# Swapping residues in a nanobody against a spider mite autophagy-related protein

The starting design was a 116-residue nanobody (VHH) modelled against an autophagy-related protein from Tetranychidae, the spider mites. All structures and binding effects here were computed, not measured.

Target sequence: MRNSSTGSYYKERKDFAARKTECETLKAKYENKIPVIIERYNKERHLNLMEKTKFLVPGDLYVSKLLMIIRDKVRVNENQAIYLVADNKTILTMTKTMAEVYQEHKDEDGFVYITYASQSVFGANSA

Starting nanobody: QVQLQESGGGLVQPGGSLRLSCAASGDISSYLMMGWYRQSPGKQRELVATINNNGGANHVYSVKGRFTISRENAKNAWYLQMNSLKPEDTGVYYCHARINLDLESWGQGTQVTVSS

Backbone model:
């Protein structure tokens, strides 16, 4: 059974046509910005949930800087390693710009989808 | 789905070395994260080291400087070089792969015993 709209992923809450329209609307207003969906991994146990999931970021922003911004919003303690994952499978390289990430990982709806997760989650910390 | 097989465990004296190997049945070049975990009797499984698909490696504090994780994509394998072994390193060591956010696999475990 699908989750309710509360706490569910953007792709589960909005169909393709709606997501594409929202993306095109944002891009029309904000020239040279990268539309990004940033969400917490649904099995994450240690990092805080961010209130916003839709972001516009400069194309020249480095992934390292984006990670610092997200880390400040979601980290509970200093020792948590945090990863940004594109397309459910690619850990983003710190030295890439968001323009490069967009070129490599843009979804058909126009957004880049990025999931954040802690190191402990990747190791199947079910215990 | 993906099968992992550990090798290289055994009995070793304090101060000795072992090299653990994990062989995967699939192409590891696209795996999100690969790692080693260990479990001592009566304790929960704990992380030892990870290496991601960009080559970034992390080791837990208790093993830094003594253990090194590495990978060899051409052989679909990753390794844990364990030097300066201590009795507290004794446990069952498991290799782990995070293929993507939805899919993971574990090896069966290999015993490492550090004892005189």
């Amino acid at each position: 059974m699908r989750n309710s709209s509360t706490g569910s992923y953007y792709k589960e809450r909005k169909d393709f046509a709606a997501r594409k329209t929202e993306c095109e609307t944002l891009k029309a207003k904000y020239e040279n910005k990268i539309p990004v969906i940033i969400e917490r991994y649904n099995k994450e146990r240690h990092l805080n949930l961010m209130e916003k999931t839709k972001f516009l970021v400069p194309g020249d922003l480095y992934v390292s800087k984006l990670l610092m911004i997200i880390r400040d919003k979601v980290r509970v303690n200093e020792n948590q390693a945090i990863y940004l994952v594109a397309d459910n499978k690619t850990i983003l390289t710190m030295t890439k710009t968001m323009a490069e990430v967009y070129q490599e990982h843009k979804d058909e709806d126009g957004f880049v989808y990025i999931t954040y997760a802690s190191q402990s989650v990747f190791g199947a910390n079910s215990a | 789905q993906v099968q992992l097989q550990e090798s290289g465990g055994g009995l070793v004296q304090p101060g000795g070395s072992l090299r653990l190997s994990c062989a995967a049945s699939g192409d590891i070049s696209s795996y999100l994260m690969m790692g080693w975990y260990r479990q001592s009797p009566g304790k929960q499984r704990e992380l030892v080291a990870t290496i991601n698909n960009n080559g970034g490696a992390n080791h837990v504090y208790s093993v830094k400087g003594r253990f090194t994780i590495s990978r060899e994509n051409a052989k679909n394998a990753w390794y844990l070089q364990m030097n300066s072994l201590k009795p507290e390193d004794t446990g069952v060591y498991y290799c782990h792969a995070r293929i993507n956010l939805d899919l993971e696999s574990w090896g069966q475990g290999t015993q490492v015993t550090v004892s005189s």

Residues are numbered sequentially along each chain, not by an antibody convention.

The nanobody sat across target strands and loops. In CDR1, L32 and M33 lay against target F122 and nearby strand residues. CDR2 met target I91, T93 and Q119, while L101 in CDR3 nestled among target Y41, V85, N88, T115 and F122. Framework residues Y37, L47 and W106 covered the target's C-terminal stretch.

Each trial applied one or more swaps to the best design so far, called the template, and was compared with it.

## Trial 1: R98D

R98 in CDR3 hydrogen-bonded to the backbone of target V121 and F122. Its swap to aspartate was disfavored by the calculation.

The variant had no reliable pose. Arginine can donate hydrogen bonds to backbone carbonyls, whereas a negative carboxylate may be repelled by them.

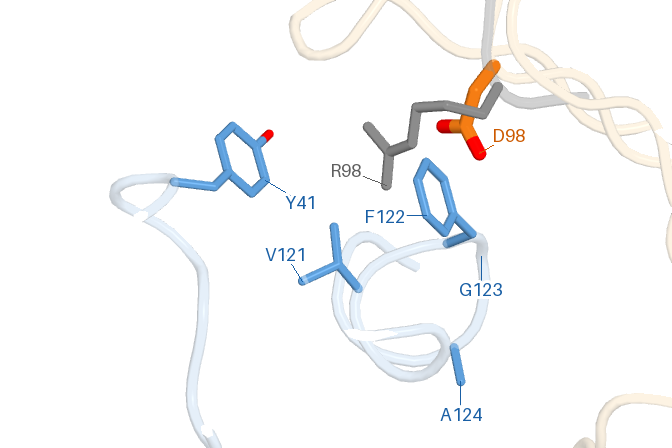
R98D near target V121, F122 and G123, with the old side chain gray, the new one orange and target residues blue. Dashes in these pictures mark polar contacts in a single prediction; the text counts only contacts that most of the models share.

## Trial 2: L101S

L101 packed against target Y41, V85, N88, T115 and F122, and its backbone hydrogen-bonded to Y41 and N88. With serine here, predicted binding was reduced.

No convincing complex emerged. Serine could in principle make the same backbone bonds, so the likely problem was a small polar side chain leaving a largely hydrophobic pocket unfilled.

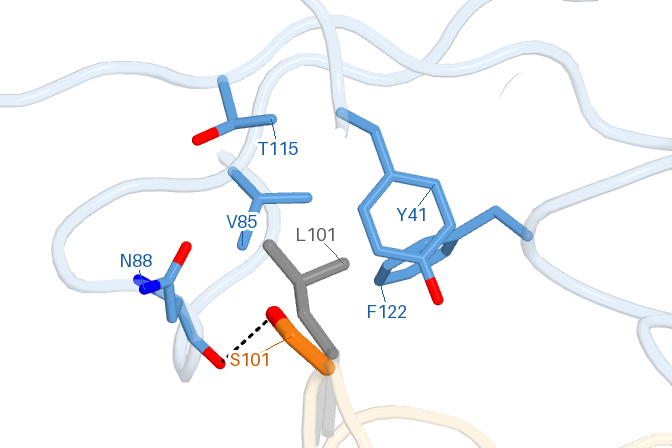
L101S among target Y41, V85, N88, T115 and F122.

## Trial 3: L101I

The same pocket-filling leucine became its isomer, isoleucine. Predicted binding was essentially unchanged, and the template stayed.

I101 kept the backbone bonds and all the packing except that with target V85. Matching leucine's bulk and hydrophobicity apparently sufficed, despite the different branching.

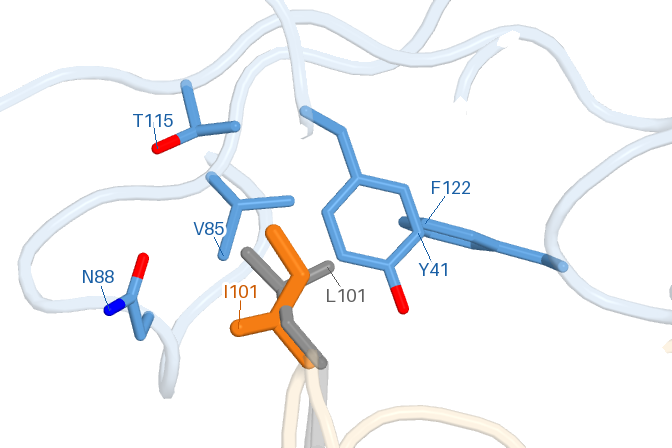
L101I with target Y41, V85, N88, T115 and F122.

## Trial 4: L103T

L103, further along CDR3, had no persistent contact with the target. The calculation was indifferent to threonine here, so leucine remained.

T103 also stayed clear of the target, which probably explains why it mattered so little.

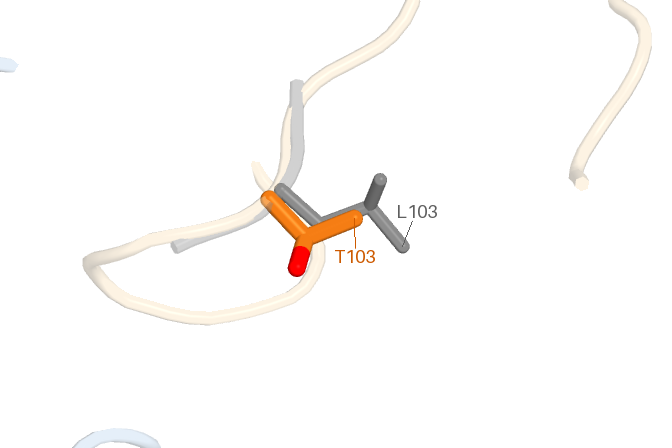
L103T, with no target residue near enough to show.

## Trial 5: N53D/L101S

N53 in CDR2 grazed target K89, T90 and I91, while L101 filled the pocket beside target Y41 and F122. The double variant was predicted to bind far worse.

Its pose could not be assigned with confidence. The drop exceeded that for L101S alone, suggesting that aspartate at 53 added harm, though no contacts were available to show how.

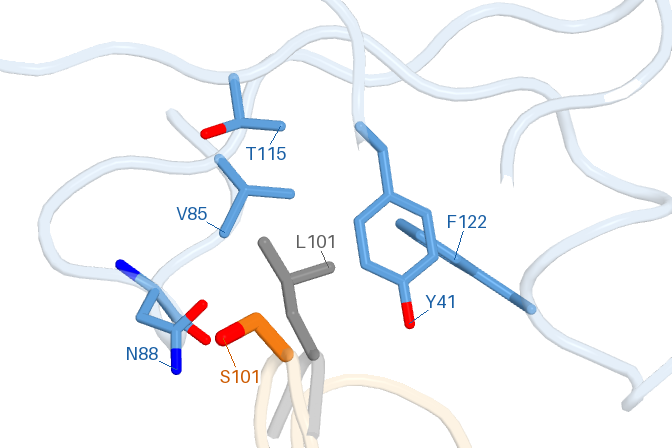
L101S near target Y41, V85 and F122, with the variant overlaid on the earlier design's pose.

## Trial 6: N58Y/E104S

N58 in CDR2 brushed target Y83 and Q119, and E104 in CDR3 brushed target A124. The pair of swaps was favored by the calculation and became the template.

Neither new side chain held a steady contact, but nanobody H96 gained a hydrogen bond to the backbone of target F122. The benefit may have been indirect and cannot be assigned to either swap alone.

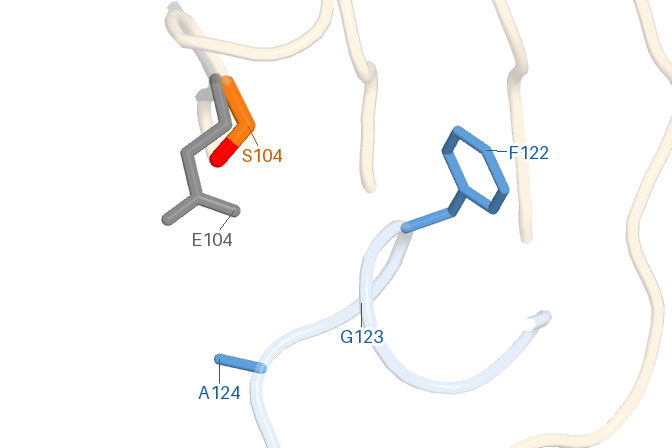
E104S near target F122, G123 and A124.

## Trial 7: L101V

The leucine enclosed by target Y41, V85, N88, T115 and F122 was changed to valine. Predicted binding was reduced.

The pose became uncertain. Valine branches like the tolerated isoleucine but has one carbon fewer, suggesting that the pocket needed enough volume as well as hydrophobicity.

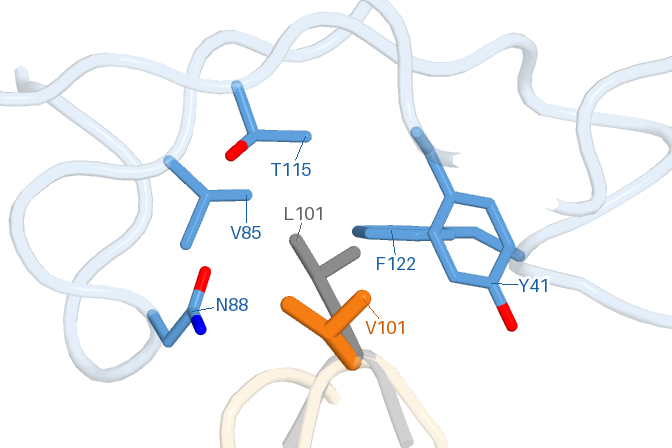
L101V among target Y41, V85, N88, T115 and F122.

## Trial 8: S30D

S30 in CDR1 made only glancing contact with target K89. Aspartate left predicted binding about the same and was not adopted.

D30 was just as marginal a partner for K89. Opposite charges at an exposed edge often gain little, since water competes for both.

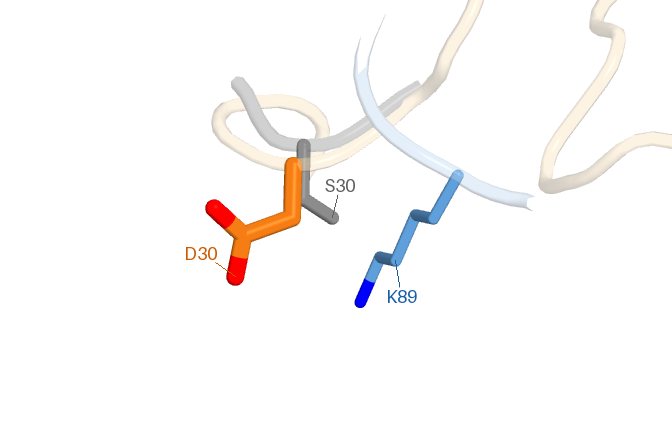
S30D beside target K89.

## Trial 9: T50K

T50 in CDR2 hydrogen-bonded to target Q119. The lysine variant was predicted to bind worse.

It yielded no dependable pose. A long, charged side chain may have been hard to accommodate where compact threonine had fitted, near target Y83 and Q119.

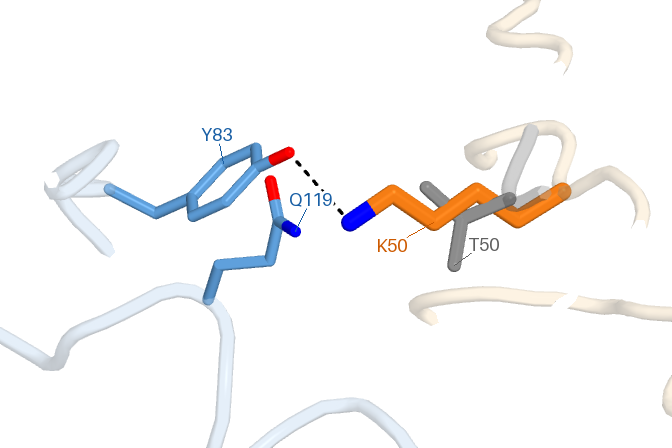
T50K near target Y83 and Q119.

## Trial 10: I99F

I99 in CDR3 had no lasting target contact. With phenylalanine, predicted binding was improved, and the swap entered the template.

F99 only skimmed target K89. Nanobody Y37 gained packing on target A124, while Y37, N53 and H96 lost hydrogen bonds to the target backbone. These contacts do not explain the gain, although the ring may have helped shape CDR3.

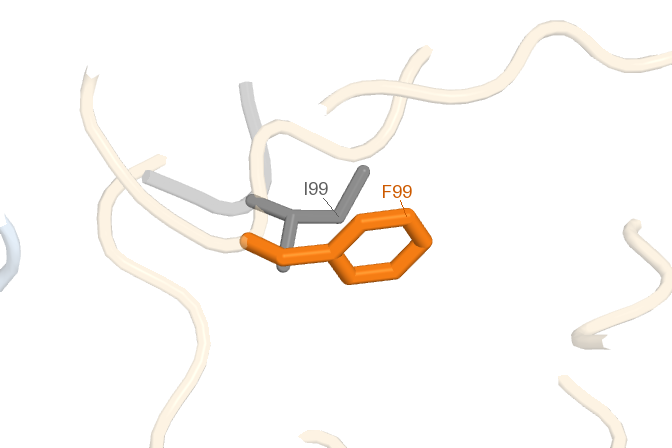
I99F, with no target residue within drawing range.

## Trial 11: M33Q/T50G

M33 rested against target Y83 and F122, and T50 now only lightly touched target Y83 and Q119. The calculation disfavored the combination.

Q33 kept F122 but lost Y83, and G50 had no steady contact. Despite some new contacts elsewhere, nanobody N54 lost its hydrogen bonds to target I91 and T93. Thinner packing around Y83 may have unsettled CDR2, but either swap could have been responsible.

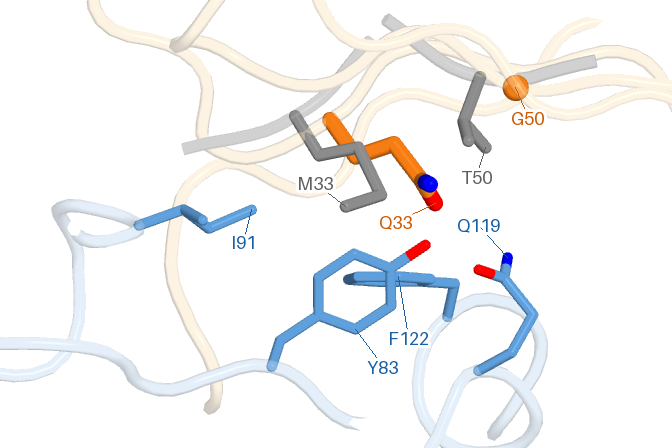
M33Q/T50G with target Y83, I91, Q119 and F122.

## Trial 12: L32V

L32 spanned target V85, K89, I91 and F122. Shortening it to valine reduced predicted binding.

V32 no longer reached V85, and nanobody Y37 lost target A124. Nanobody R98 regained its bonds to the target backbone, yet these apparently could not offset the poorer hydrophobic fit.

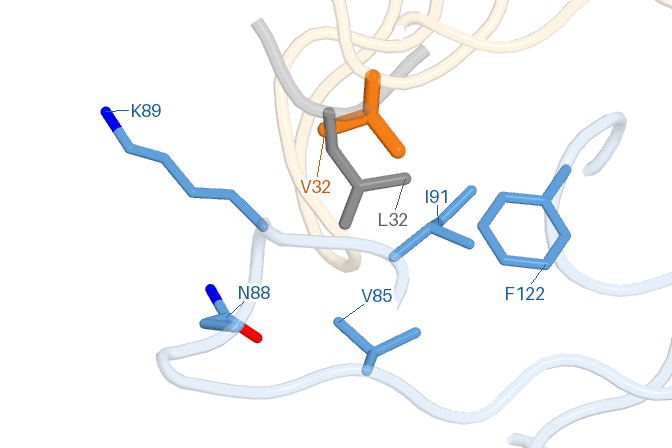
L32V against target V85, K89, I91 and F122.

## Trial 13: N100L

N100 in CDR3 lay against target K89. Leucine at this position was disfavored by the calculation.

L100 still packed on K89, but the surroundings changed. Nanobody L47, T50 and N53 gained contacts, while L32 lost target F122 and Y37 lost its packing on target G123 and A124. Asparagine may have supported a loop shape that seated the nanobody better.

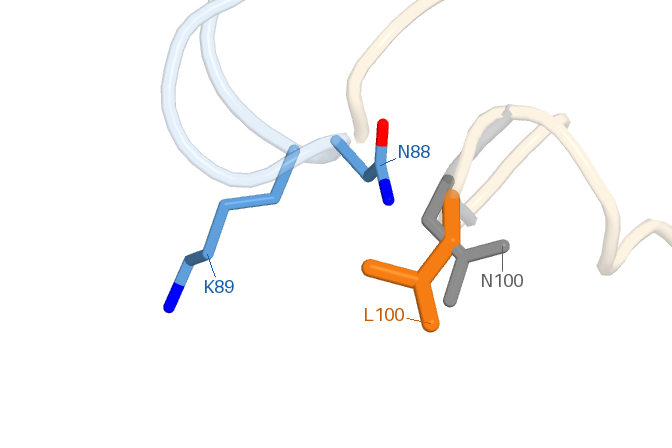
N100L beside target N88 and K89.

## Trial 14: N54Y/R98L

N54 hydrogen-bonded to target T93 and the backbone of target I91, while R98 now packed on target F122. Together, these swaps gave a design predicted to bind worse.

Y54 kept the I91 bond and packed on both residues but lost the T93 bond, and L98 still touched F122. The pose shifted, separating nanobody L32 from F122 and breaking the bond from nanobody D102 to target Y41. That shift may have caused the loss, but the swaps' effects could not be separated.

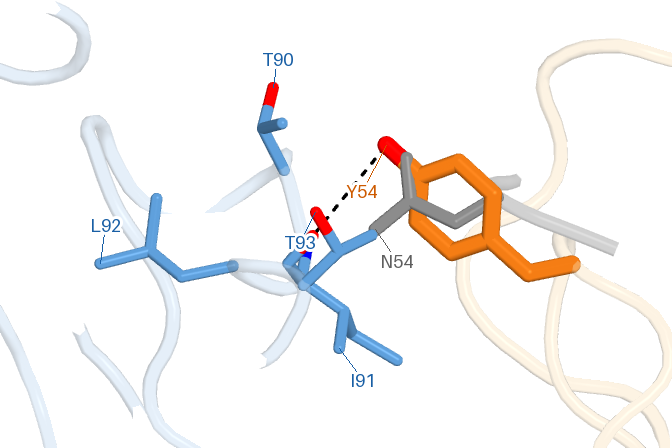
N54Y along target T90, I91, L92 and T93.

## Trial 15: R98N

R98, leaning on target F122, was replaced with asparagine. Predicted binding was greatly improved, and this variant became the template.

N98 retained the F122 contact. Nanobody T50 regained its hydrogen bond to target Q119, and L32 and W106 picked up target T90 and G123 respectively, while Y37 lost A124. A compact, neutral amide may have allowed better seating. Aspartate, similar in size, had been disfavored on the starting design, which suggests that charge mattered too.

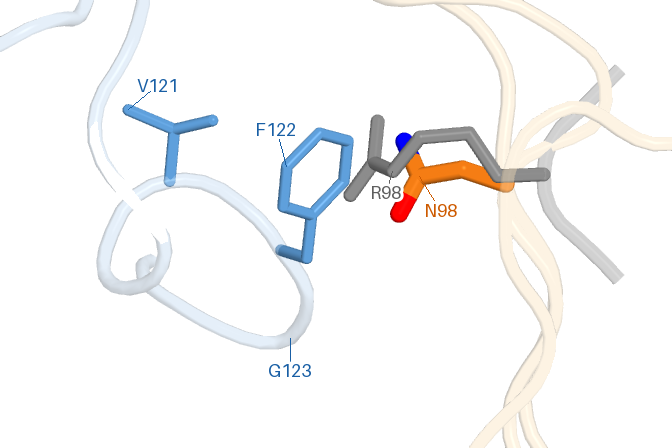
R98N next to target V121, F122 and G123.

## Trial 16: N52D

N52 in CDR2 packed against target I91. The aspartate variant was predicted to bind better and was carried forward.

D52 kept that contact, and the gains came from its neighbors. Nanobody N53 now packed on I91 and hydrogen-bonded to its backbone, and N54 added packing on target T93. Aspartate often stabilizes turns and may have organized CDR2 against this edge.

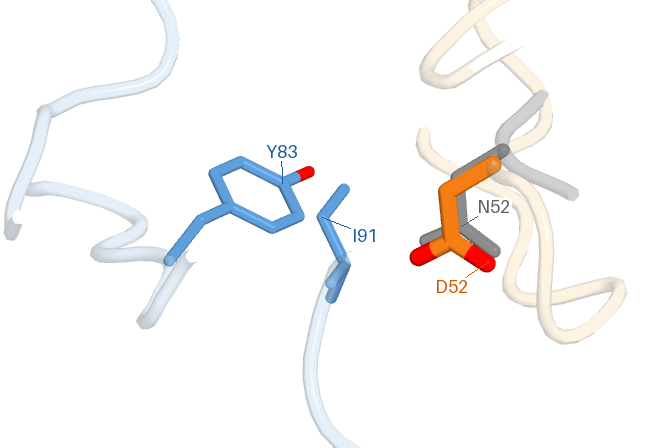
N52D near target Y83 and I91.

## Trial 17: Y58R/D102S

Y58 had come to rest on target Q119, and D102 hydrogen-bonded to target Y41 and N88. With both replaced, predicted binding was reduced.

R58 packed on target A81 and hydrogen-bonded to target Y83, whereas S102 scarcely reached Y41. Losing the aspartate's bonds is a plausible cause, but the swap at 58 could also have contributed.

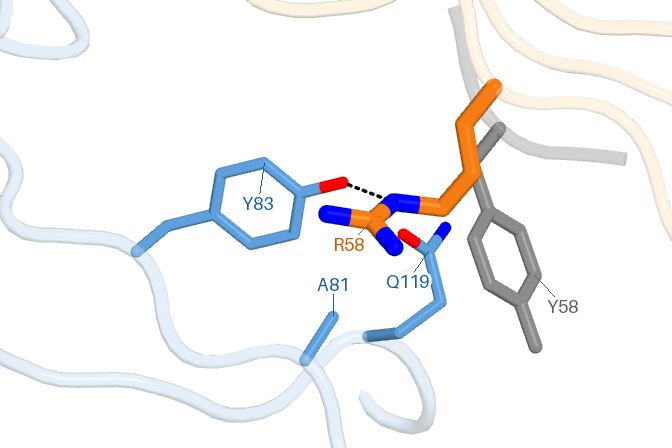
Y58R with target A81, Y83 and Q119.

## Trial 18: S30N

S30 by now had no consistent target contact. Asparagine made no appreciable difference to predicted binding, so serine stayed.

N30 merely brushed target K89. As with aspartate, the position seemed too peripheral to matter.

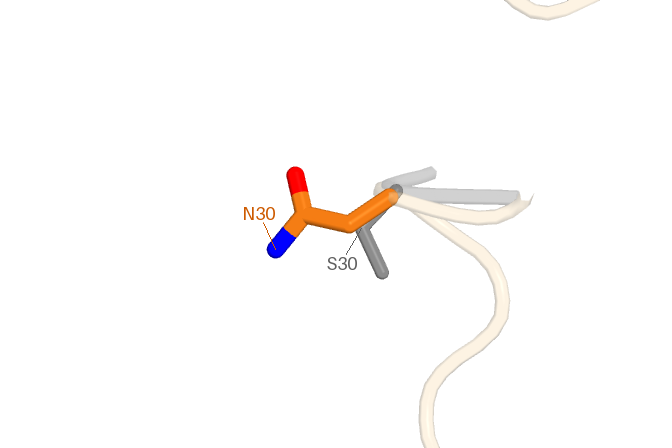
S30N, with no target residue close enough to display.

## The final design

The best design came from trial 16 and carried N52D/N58Y/R98N/I99F/E104S. It was predicted to bind far better than the start, with a confidently modelled interface.

Final nanobody: QVQLQESGGGLVQPGGSLRLSCAASGDISSYLMMGWYRQSPGKQRELVATIDNNGGAYHVYSVKGRFTISRENAKNAWYLQMNSLKPEDTGVYYCHANFNLDLSSWGQGTQVTVSS

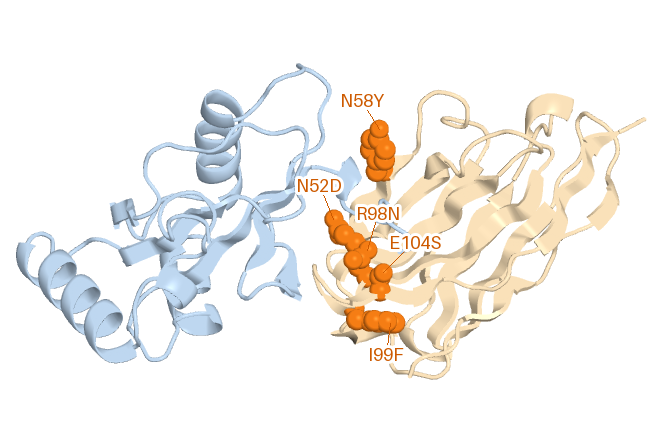
The final complex, with the target pale blue, the nanobody pale orange and side chains that differ from the start as orange spheres.

## What this target wants from a binder

The predictions favor a hydrophobic core built around target F122. Nanobody position 101 suited leucine or isoleucine, with its backbone bonded to target Y41 and N88. Position 32 preferred leucine, which reached target V85, and M33 bridged target Y83 and F122. Framework Y37 and W106 covered target G123.

Around that core, the predictions favor compact polar side chains on the nanobody: neutral asparagine at 98, asparagine at 100, threonine at 50 facing target Q119, and aspartate at 52. N53 and N54 held the target's I91 to T93 edge, and D102 bonded to target Y41 and N88, although these three were never changed singly. F99 and the Y58/S104 pair were also favored, perhaps indirectly, while positions 30 and 103 tolerated the swaps tried.

The calculations argue against shrinking nanobody residues 32 or 101, and against aspartate at 98, lysine at 50 or leucine at 100.